# Designing a minibinder against an archaeal DUF4276 family protein

Target sequence: MKVGLIVEDYYAGAMKEICRKISVNPEIRRQRGRISIRKASSYAKELLYECEKVIILADANCNPEGEKERLGKVYNLLPDELRGSVHICIVVHELESWLLADEDAISKFLGRNAKVKEIANPETIHDAKKYLDEIFKKAGKTYLTSGAKEIACSADVDKIAKKSSSFEDFRNKAEDCYV

Starting binder: NRRALLAIIPQLPPRARRRALARVDRLFGRDRRRGGSSRSLRRLRRFFPILRFFAGDNQAIRDSARRLERRTFSQ

A model of the two together, with the target as the first chain:
């Protein structure tokens, strides 16, 4: 199933790996910085020529409900008939929160002797990127987008869904049975 | 329903027409591995709003799509 995906950052590699694991074929549009309401509505209309639905995936920026409400204004710029074809998902608080849910995938990337402590609730970590960067630094490595992609490639998405309700929401909306 | 969709599609704008034909082919032209009548119905349900979007301002086409949707999903 082909799903249009509108994202804020250069997460395309990691998101392609995550989508593959949940049997989703993504068509991605990226925006630098905060997602523009006008551009997101335009991208959604363009994507629906090729895709069965569209998901706007945005970082919470420490305000998940405010960001969801702001992005809801996209529906004001869409034809009424398309409102059911476009969905909004908020990442709490950024992609790294999802990666931190699978400490084994992180350890696998960093090396056989690296042990990463289990994180019971990654969504409580307000700066997940910094948290992951410090884990990498202690292992003598630099956290790069290629590392995020590799972690996503080996990650257990069921484990992520158990620890991250924002991932569970995204997975549910991306699945073929979601109408 | 394939025949009814194929009657509507030639009336769409050229860009939308090609995309709509491709979608109908995926909905009804199947590999052996694409079973599931419920999956086909979900994909068809998602398509009807997009078909109306493709129709743009052409109310006759929009109404035809709306009527076909009602027939398809009525008891």
């Amino acid at each position: 199933m082909k799903v249009g995906l509108i994202v804020e950052d250069y997460y395309a590699g990691a998101m392609k790996e995550i989508c593959r694991k949940i049997s989703v074929n993504p068509e991605i549009r990226r925006q630098r910085g905060r997602i523009s309401i006008r551009k997101a509505s335009s991208y959604a209309k363009e994507l629906l020529y090729e895709c069965e639905k569209v998901i706007i995936l945005a970082d919470a920026n420490c305000n998940p409900e405010g960001e969801k409400e702001r992005l809801g204004k996209v529906y004001n710029l869409l034809p009424d008939e398309l409102r059911g074809s476009v969905h909004i998902c908020i990442v709490v608080h950024e992609l790294e929160s999802w990666l931190l849910a699978d400490e084994d995938a992180i350890s696998k990337f960093l090396g056989r002797n690296a042990k990463v402590k289990e994180i019971a609730n990654p969504e409580t970590i307000h700066d997940a990127k910094k948290y992951l960067d410090e884990i990498f630094k202690k292992a003598g490595k630099t956290y790069l987008t290629s590392g995020a992609k590799e972690i996503a490639c080996s990650a257990d998405v069921d484990k992520i869904a158990k620890k991250s309700s924002s991932f569970e929401d995204f997975r549910n909306k991306a699945e073929d049975c979601y109408v | 329903n394939r025949r009814a969709l194929l009657a509507i599609i030639p009336q769409l704008p050229p860009r939308a027409r090609r995309r709509a034909l491709a979608r109908v082919d995926r909905l009804f032209g199947r590999d052996r591995r694409r079973g599931g009548s419920s999956r086909s119905l979900r994909r068809l349900r998602r398509f009807f709003p997009i078909l109306r979007f493709f129709a743009g301002d052409n109310q006759a086409i929009r109404d035809s799509a709306r009527r076909l949707e009602r027939r398809t999903f009525s008891q």

All structures and binding effects described here are computed, not measured.

## Around target Tyr49 and Glu52

Step 1. The pair p.Arg19His/p.Phe54Val is likely a major setback. In the template, the best design so far, binder Arg19 (helix 2) and Phe54 (helix 3) both lie against target Tyr49, and Arg19 forms a salt bridge with target Glu50. The variant has no reliably predicted binding mode, so neither substitution can be blamed alone.

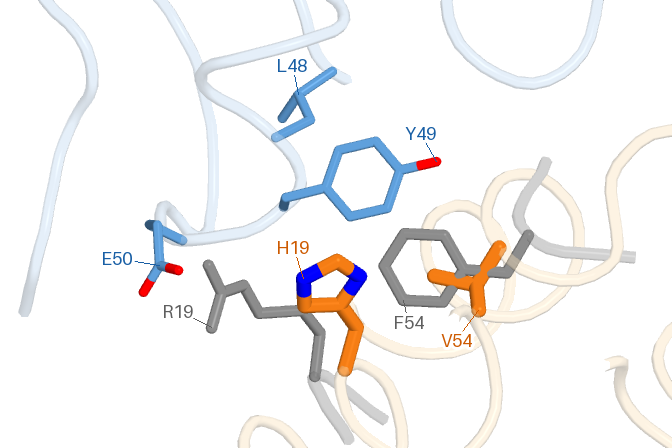
p.Arg19His/p.Phe54Val overlaid on the template's pose near target Leu48, Tyr49 and Glu50, with old side chains gray, new ones orange and target residues blue. In every panel, a dashed line is a polar contact in that particular model; the description keeps to bonds found in a majority of the models.

Step 2. With p.Arg26Glu/p.Arg39Asn/p.Arg42Leu/p.Ile50Leu, the binder's hold is predicted to loosen. Binder positions 39 and 42 give up their salt bridges to target Asp176, and the new Glu26 sits near the like-charged target Glu52. Binder Leu42 and Leu50 settle against target Val179 and Leu48, respectively, but this apparently cannot repay the electrostatic cost.

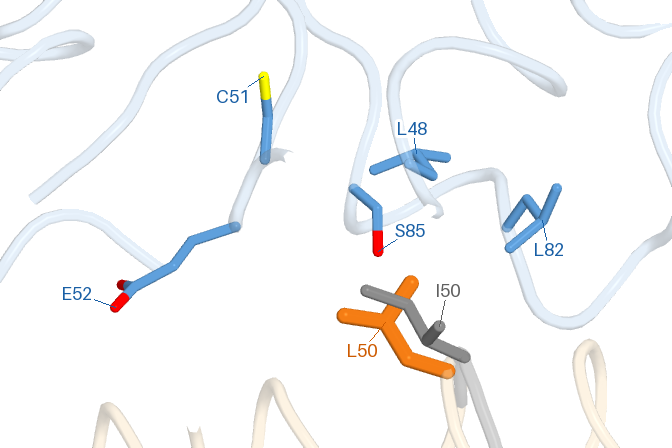
p.Ile50Leu with target Leu48, Cys51, Glu52, Leu82 and Ser85.

Step 3. For p.Arg23Met/p.Phe53His, the computed binding verdict is much worse, and no dependable pose emerges. In the template, binder Arg23 hydrogen-bonds to the backbone of target Cys51, while Phe53 rests on target Lys45, Tyr49, Pro79 and Leu82. Methionine cannot donate that bond, and histidine is smaller and more polar than phenylalanine; either change could matter.

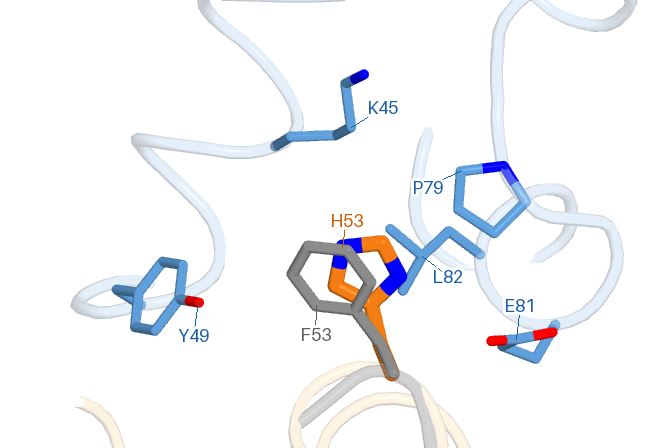
p.Phe53His overlaid on the template's pose near target Tyr49, Pro79 and Leu82.

Step 4. The set p.Arg23Gln/p.Arg52Lys/p.Phe53Tyr/p.Phe54Leu presumably makes the binder inferior to the template. Binder Tyr53 keeps the old ring's partners, Leu54 still meets target Tyr49, and Lys52 remains peripheral. However, binder Gln23 loses the bond to target Cys51, and Arg19 trades its salt bridge with target Glu50 for backbone bonds. These polar changes may explain the decline.

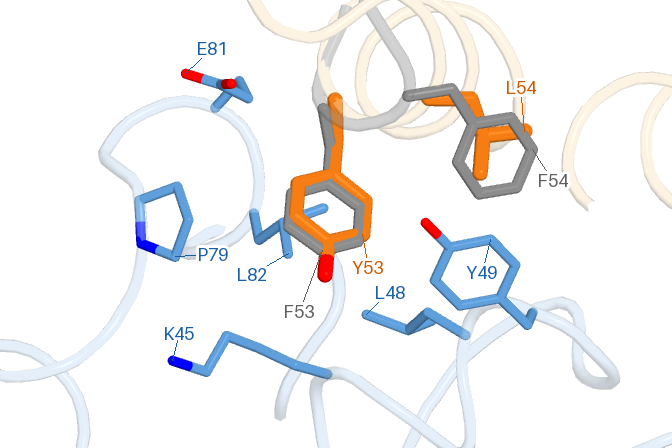
p.Phe53Tyr/p.Phe54Leu with target Lys45, Tyr49, Pro79 and Leu82.

## Helix 3, between target Glu81 and Asp176

Step 5. After p.Pro49Asn/p.Phe53Tyr, the predicted affinity is much lower. Binder Asn49 touches target Glu81 as proline did, and Tyr53 keeps most of its neighbors, losing target Lys45. Farther along the helix, binder Arg42 and Arg46 lose bonds to target Asp176, although Arg43 gains one. The local contacts do not explain so large a drop.

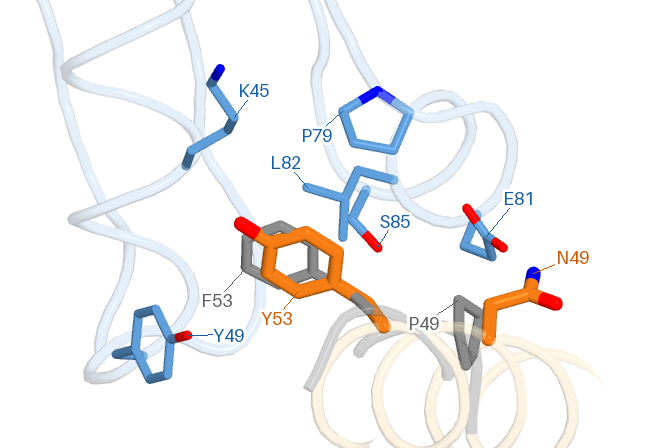
p.Pro49Asn/p.Phe53Tyr with target Tyr49, Pro79, Glu81 and Leu82.

Step 6. At the same positions, p.Pro49His/p.Phe53Glu is likely a severe setback, with no convincing model of the complex. The binder exchanges an aromatic ring for a carboxylate, which should suit neither the nonpolar target Pro79 and Leu82 nor the acidic Glu81 beside them. Binder His49 may also contribute.

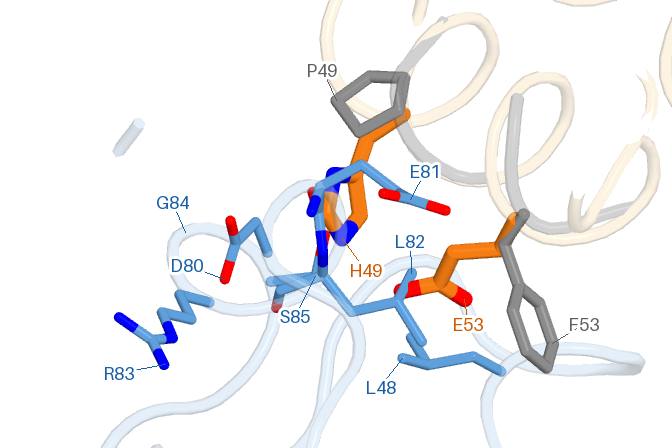
p.Pro49His/p.Phe53Glu overlaid on the template's pose near target Glu81, Leu82 and Ser85.

Step 7. Provided p.Arg39Ser/p.Phe47Met is present, the modelled hold loosens greatly. Binder Ser39 hydrogen-bonds to target Asp176 but cannot replace arginine's charge. The salt bridge to target Glu52 also passes from binder Arg43 to Arg23. Binder position 47 has no lasting target contact in either form, so any effect there is probably indirect.

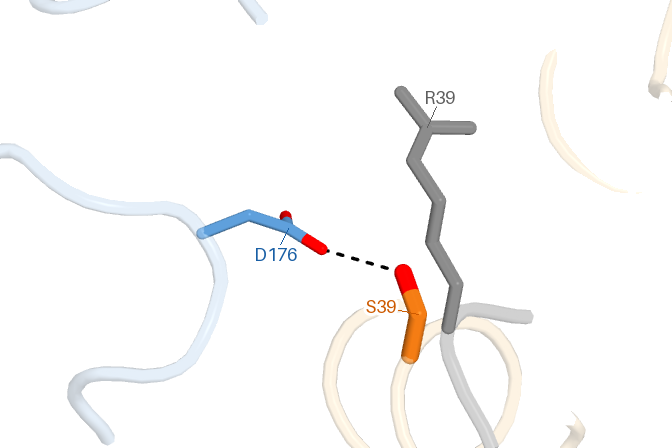
p.Arg39Ser with target Asp176.

Step 8. With p.Arg19Tyr/p.Phe53Arg, the computed verdict is far worse, and the binder cannot be placed with confidence. It loses both its position 19 salt bridge to target Glu50 and its ring at position 53. A flexible, charged arginine is plausibly a poor cover for target Pro79 and Leu82.

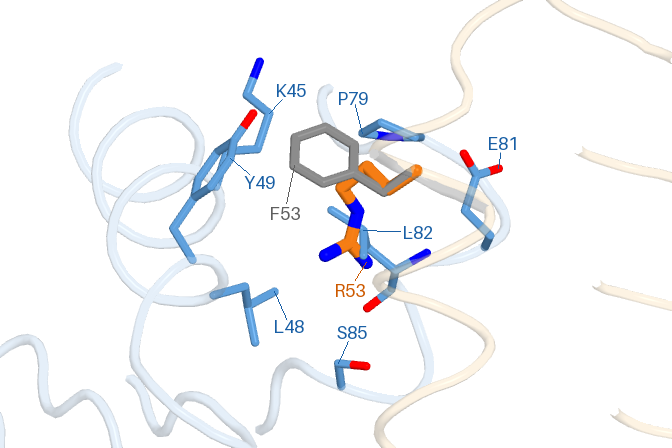
p.Phe53Arg overlaid on the template's pose near target Tyr49, Pro79 and Leu82.

Step 9. The pair p.Arg42Glu/p.Arg43Tyr presumably binds far less well than the template. Binder Glu42 abandons target Asp176, while Tyr43 replaces a salt bridge to target Glu52 with a hydrogen bond and leans on target Tyr178. Binder Arg46 loses its bridges to both acids, though Arg26 picks up target Glu52. This acidic surface appears to prefer a positive partner.

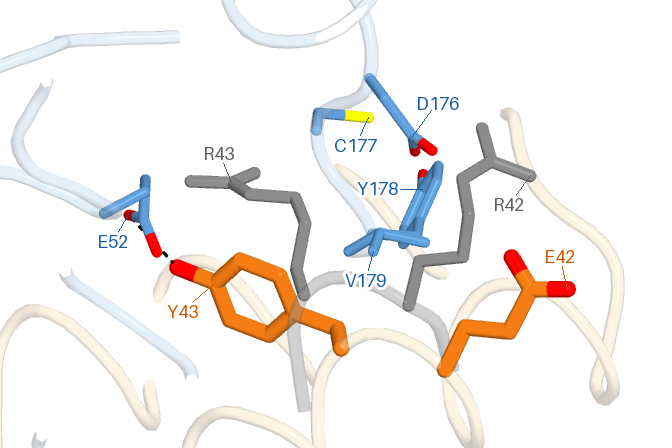
p.Arg42Glu/p.Arg43Tyr with target Glu52, Asp176 and Tyr178.

## Helix 2 and the surface around target Glu50

Step 10. After p.Arg19Gly/p.Phe53Tyr, the predicted affinity is higher, and this variant becomes the template. Binder Gly19 only grazes the target, but its neighbors engage: Arg15 hydrogen-bonds to target Tyr49, Ala16 rests against that ring, and Arg18 takes over the salt bridge to target Glu50. Binder Tyr53 covers target Tyr49, Pro79 and Leu82, while Arg42 loses its bonds to target Asp176.

Removing a long side chain may let helix 2 sit closer, which would fit the poor showing of bulky histidine and tyrosine at binder position 19. Binder Tyr53 also appears in steps 4 and 5, so it does not guarantee a gain, and neither substitution is tested alone.

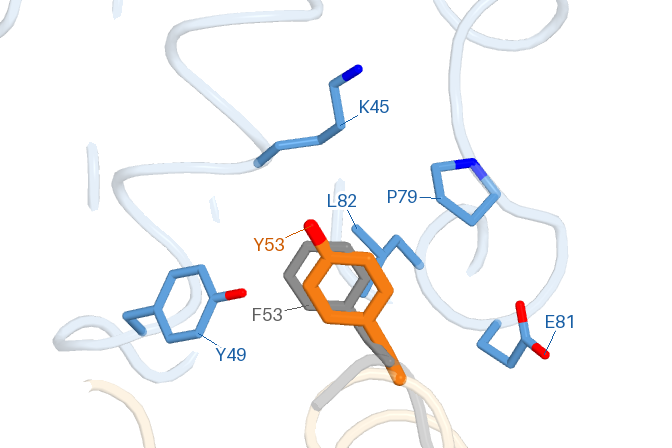
p.Phe53Tyr with target Tyr49, Pro79 and Leu82.

Step 11. The pair p.Leu21Arg/p.Pro49Asn is likely a setback. Binder Asn49 still touches target Glu81, but Arg62 in helix 4 loses its salt bridge to that residue. Binder position 21 makes no regular target contact, so a charge there may act by disturbing the binder's own packing.

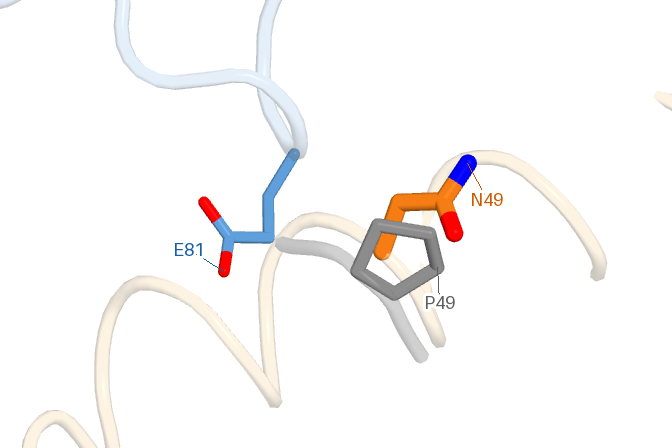
p.Pro49Asn with target Glu81.

Step 12. With p.Arg26Tyr/p.Ile50Tyr, the hold is expected to loosen sharply, and the pose becomes uncertain. In this template, binder Arg26 bridges target Glu52 and Asp176, which neutral tyrosine cannot do through charge. Binder Ile50 only brushes target Glu81, Leu82 and Ser85, and a larger ring may not fit there.

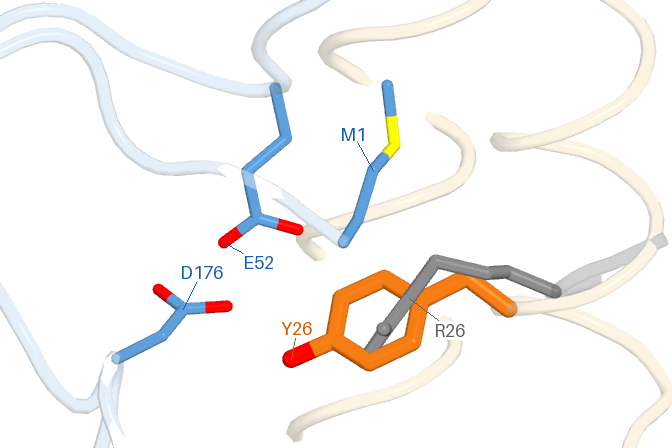
p.Arg26Tyr with target Met1, Glu52 and Asp176.

Step 13. For p.Ala16Met/p.Arg18Gln, the predicted verdict is much worse. Binder Met16 stays against target Tyr49, but Gln18 no longer engages target Glu50, and Arg26 loses its bridge to target Asp176. Lost charge pairing is a plausible cause, although methionine's bulk could also displace the helix.

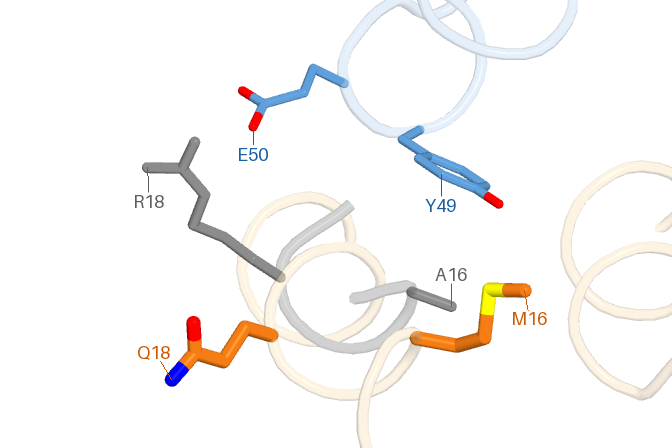
p.Ala16Met/p.Arg18Gln with target Tyr49 and Glu50.

## Binder position 23 and the target backbone

Step 14. The set p.Ala20Gly/p.Arg23His/p.Pro49Asn/p.Tyr53Phe presumably leaves the binder weaker than the template. Binder His23 bonds to the backbone of target Leu48 and Tyr49, where arginine bonded to Leu48 and Cys51. Binder Phe53 regains target Lys45, Asn49 only skims target Glu81 and Leu82, and Gly20 stays clear. The binder shifts, and its Ala16 leaves target Tyr49, which may be part of the cost.

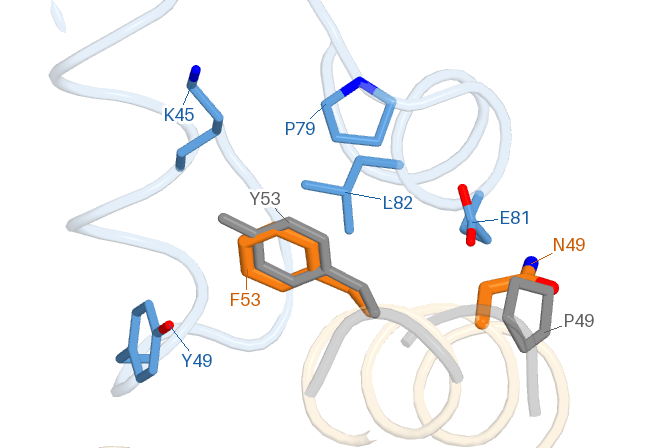
p.Pro49Asn/p.Tyr53Phe with target Lys45, Tyr49, Pro79, Glu81 and Leu82.

Step 15. After p.Ala20Gly/p.Arg23His/p.Arg30Pro/p.Pro49Asn, the computed affinity is higher, and all four substitutions pass into the template. Binder His23 again bonds to the backbone of target Leu48 and Tyr49, now lying against Glu50. Binder Gly20 and Asn49 make only glancing contacts. Binder Arg26 exchanges its salt bridges for contacts with target Lys2 and the Glu50 backbone, and Arg34 bonds to target Ser23.

This variant differs from step 14 only in keeping binder Tyr53 and adding Pro30, so one or both account for the difference. Pro30 has no steady target contact, but it may stiffen the loop that carries Arg34.

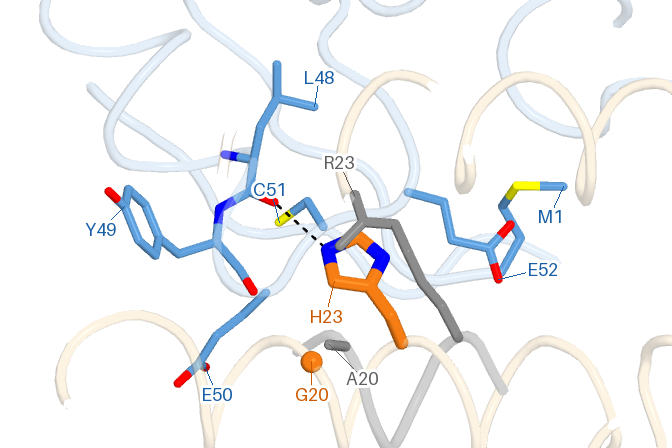
p.Ala20Gly/p.Arg23His with target Leu48, Tyr49 and Glu50.

Step 16. The set p.Gly20Arg/p.Asp31Gln/p.Ile50Val/p.Arg62Trp is likely a setback. Binder Arg20 takes the backbone bonds to target Leu48 and Tyr49 away from His23 and adds one to Cys51, and the binder moves. Its Val50 meets target Leu82 instead of Ser85, Gln31 makes no lasting contact, and Trp62 forfeits the salt bridge to target Glu81. The new bonds seem mostly to replace existing ones.

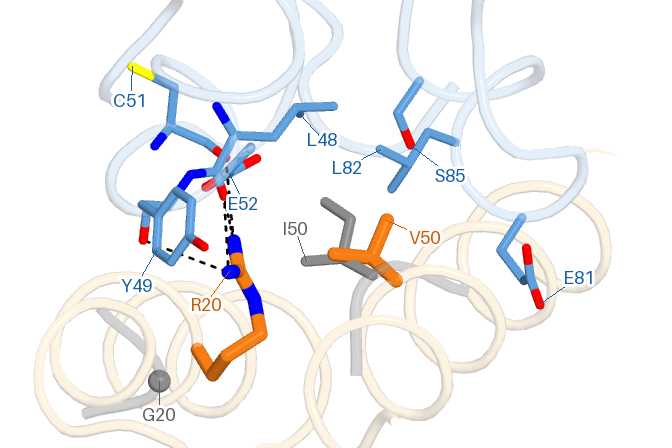
p.Gly20Arg/p.Ile50Val with target Leu48, Tyr49, Cys51, Leu82 and Ser85.

Step 17. Provided p.His23Arg/p.Arg39Val/p.Ile50Thr/p.Phe54Tyr is present, the predicted hold loosens drastically, with no trustworthy pose. Binder Val39 cannot make arginine's side-chain bonds to the backbone of target Glu175 and Asp176. Binder Thr50 and Tyr54 add polarity where the template packs against target Ser85 and Tyr49. Arginine serves at binder position 23 in earlier templates, so its return is not clearly the cause.

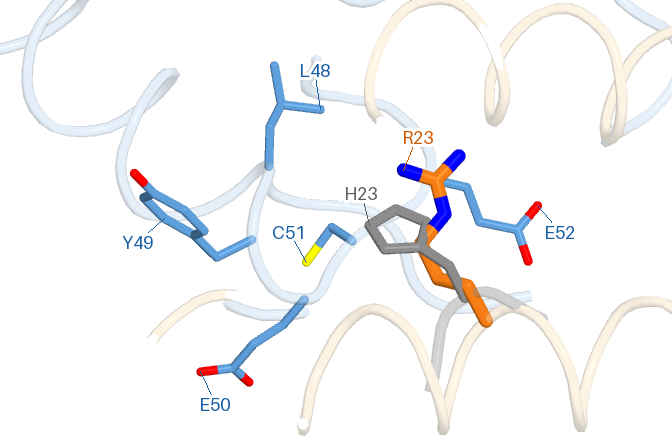
p.His23Arg with target Leu48, Tyr49, Glu50 and Cys51.

Step 18. For p.Arg15Leu/p.His23Tyr/p.Arg46Gln/p.Tyr53Arg, the modelled verdict is far worse, and placement is again unreliable. Binder positions 15, 23 and 53 all contact target Tyr49 in the template, and all change at once. Binder Gln46 removes a positive charge near target Lys53, but also the charge that pairs with target Asp176.

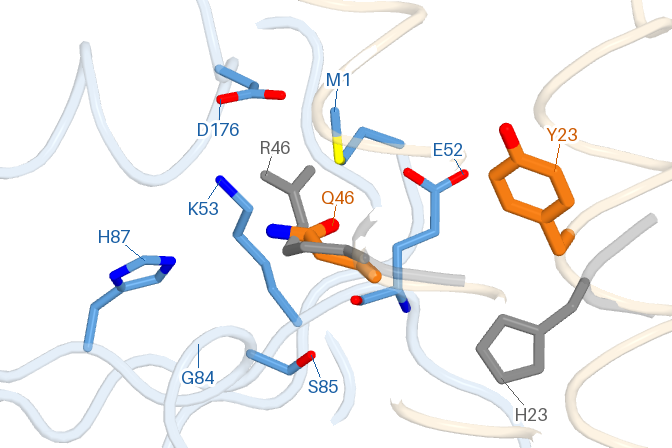
p.His23Tyr/p.Arg46Gln overlaid on the template's pose near target Glu52, Lys53 and Asp176.

## What the target asks of a binder

The best design comes from step 15 and carries p.Arg19Gly/p.Ala20Gly/p.Arg23His/p.Arg30Pro/p.Pro49Asn/p.Phe53Tyr. It has a confidently modelled interface and is predicted to bind far better than the starting binder.

Final binder: NRRALLAIIPQLPPRARRGGLAHVDRLFGPDRRRGGSSRSLRRLRRFFNILRYFAGDNQAIRDSARRLERRTFSQ

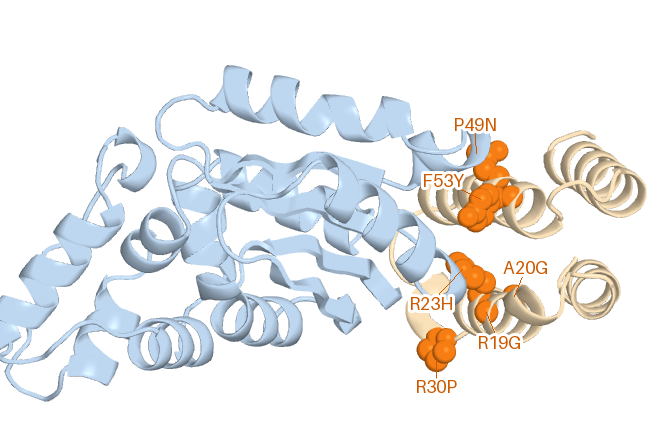
The final complex, with the target pale blue, the binder pale orange and side chains that differ from the start as orange spheres.

The predictions favor a binder that surrounds target Tyr49. Tyrosine or phenylalanine at binder position 53 covers it along with target Pro79 and Leu82, supported by binder Phe54, Arg15 and Ala16. Nearby, the best design has glycine at positions 19 and 20, and a hydrogen-bond donor, His23, directed at the backbone of target Leu48 and Tyr49.

They also favor positive side chains opposite the target's acids: binder Arg18 for Glu50, Arg43 for Glu52, Arg62 for Glu81, Arg34 for Glu175, and Arg39, Arg42 and Arg46 around Asp176.

Because every step combines substitutions, the warnings are inferences. The predictions discourage histidine or charged residues at binder position 53, bulky rings at 19, acids facing target Glu52 or Asp176, and neutral replacements for the arginines that meet the target's acidic surface.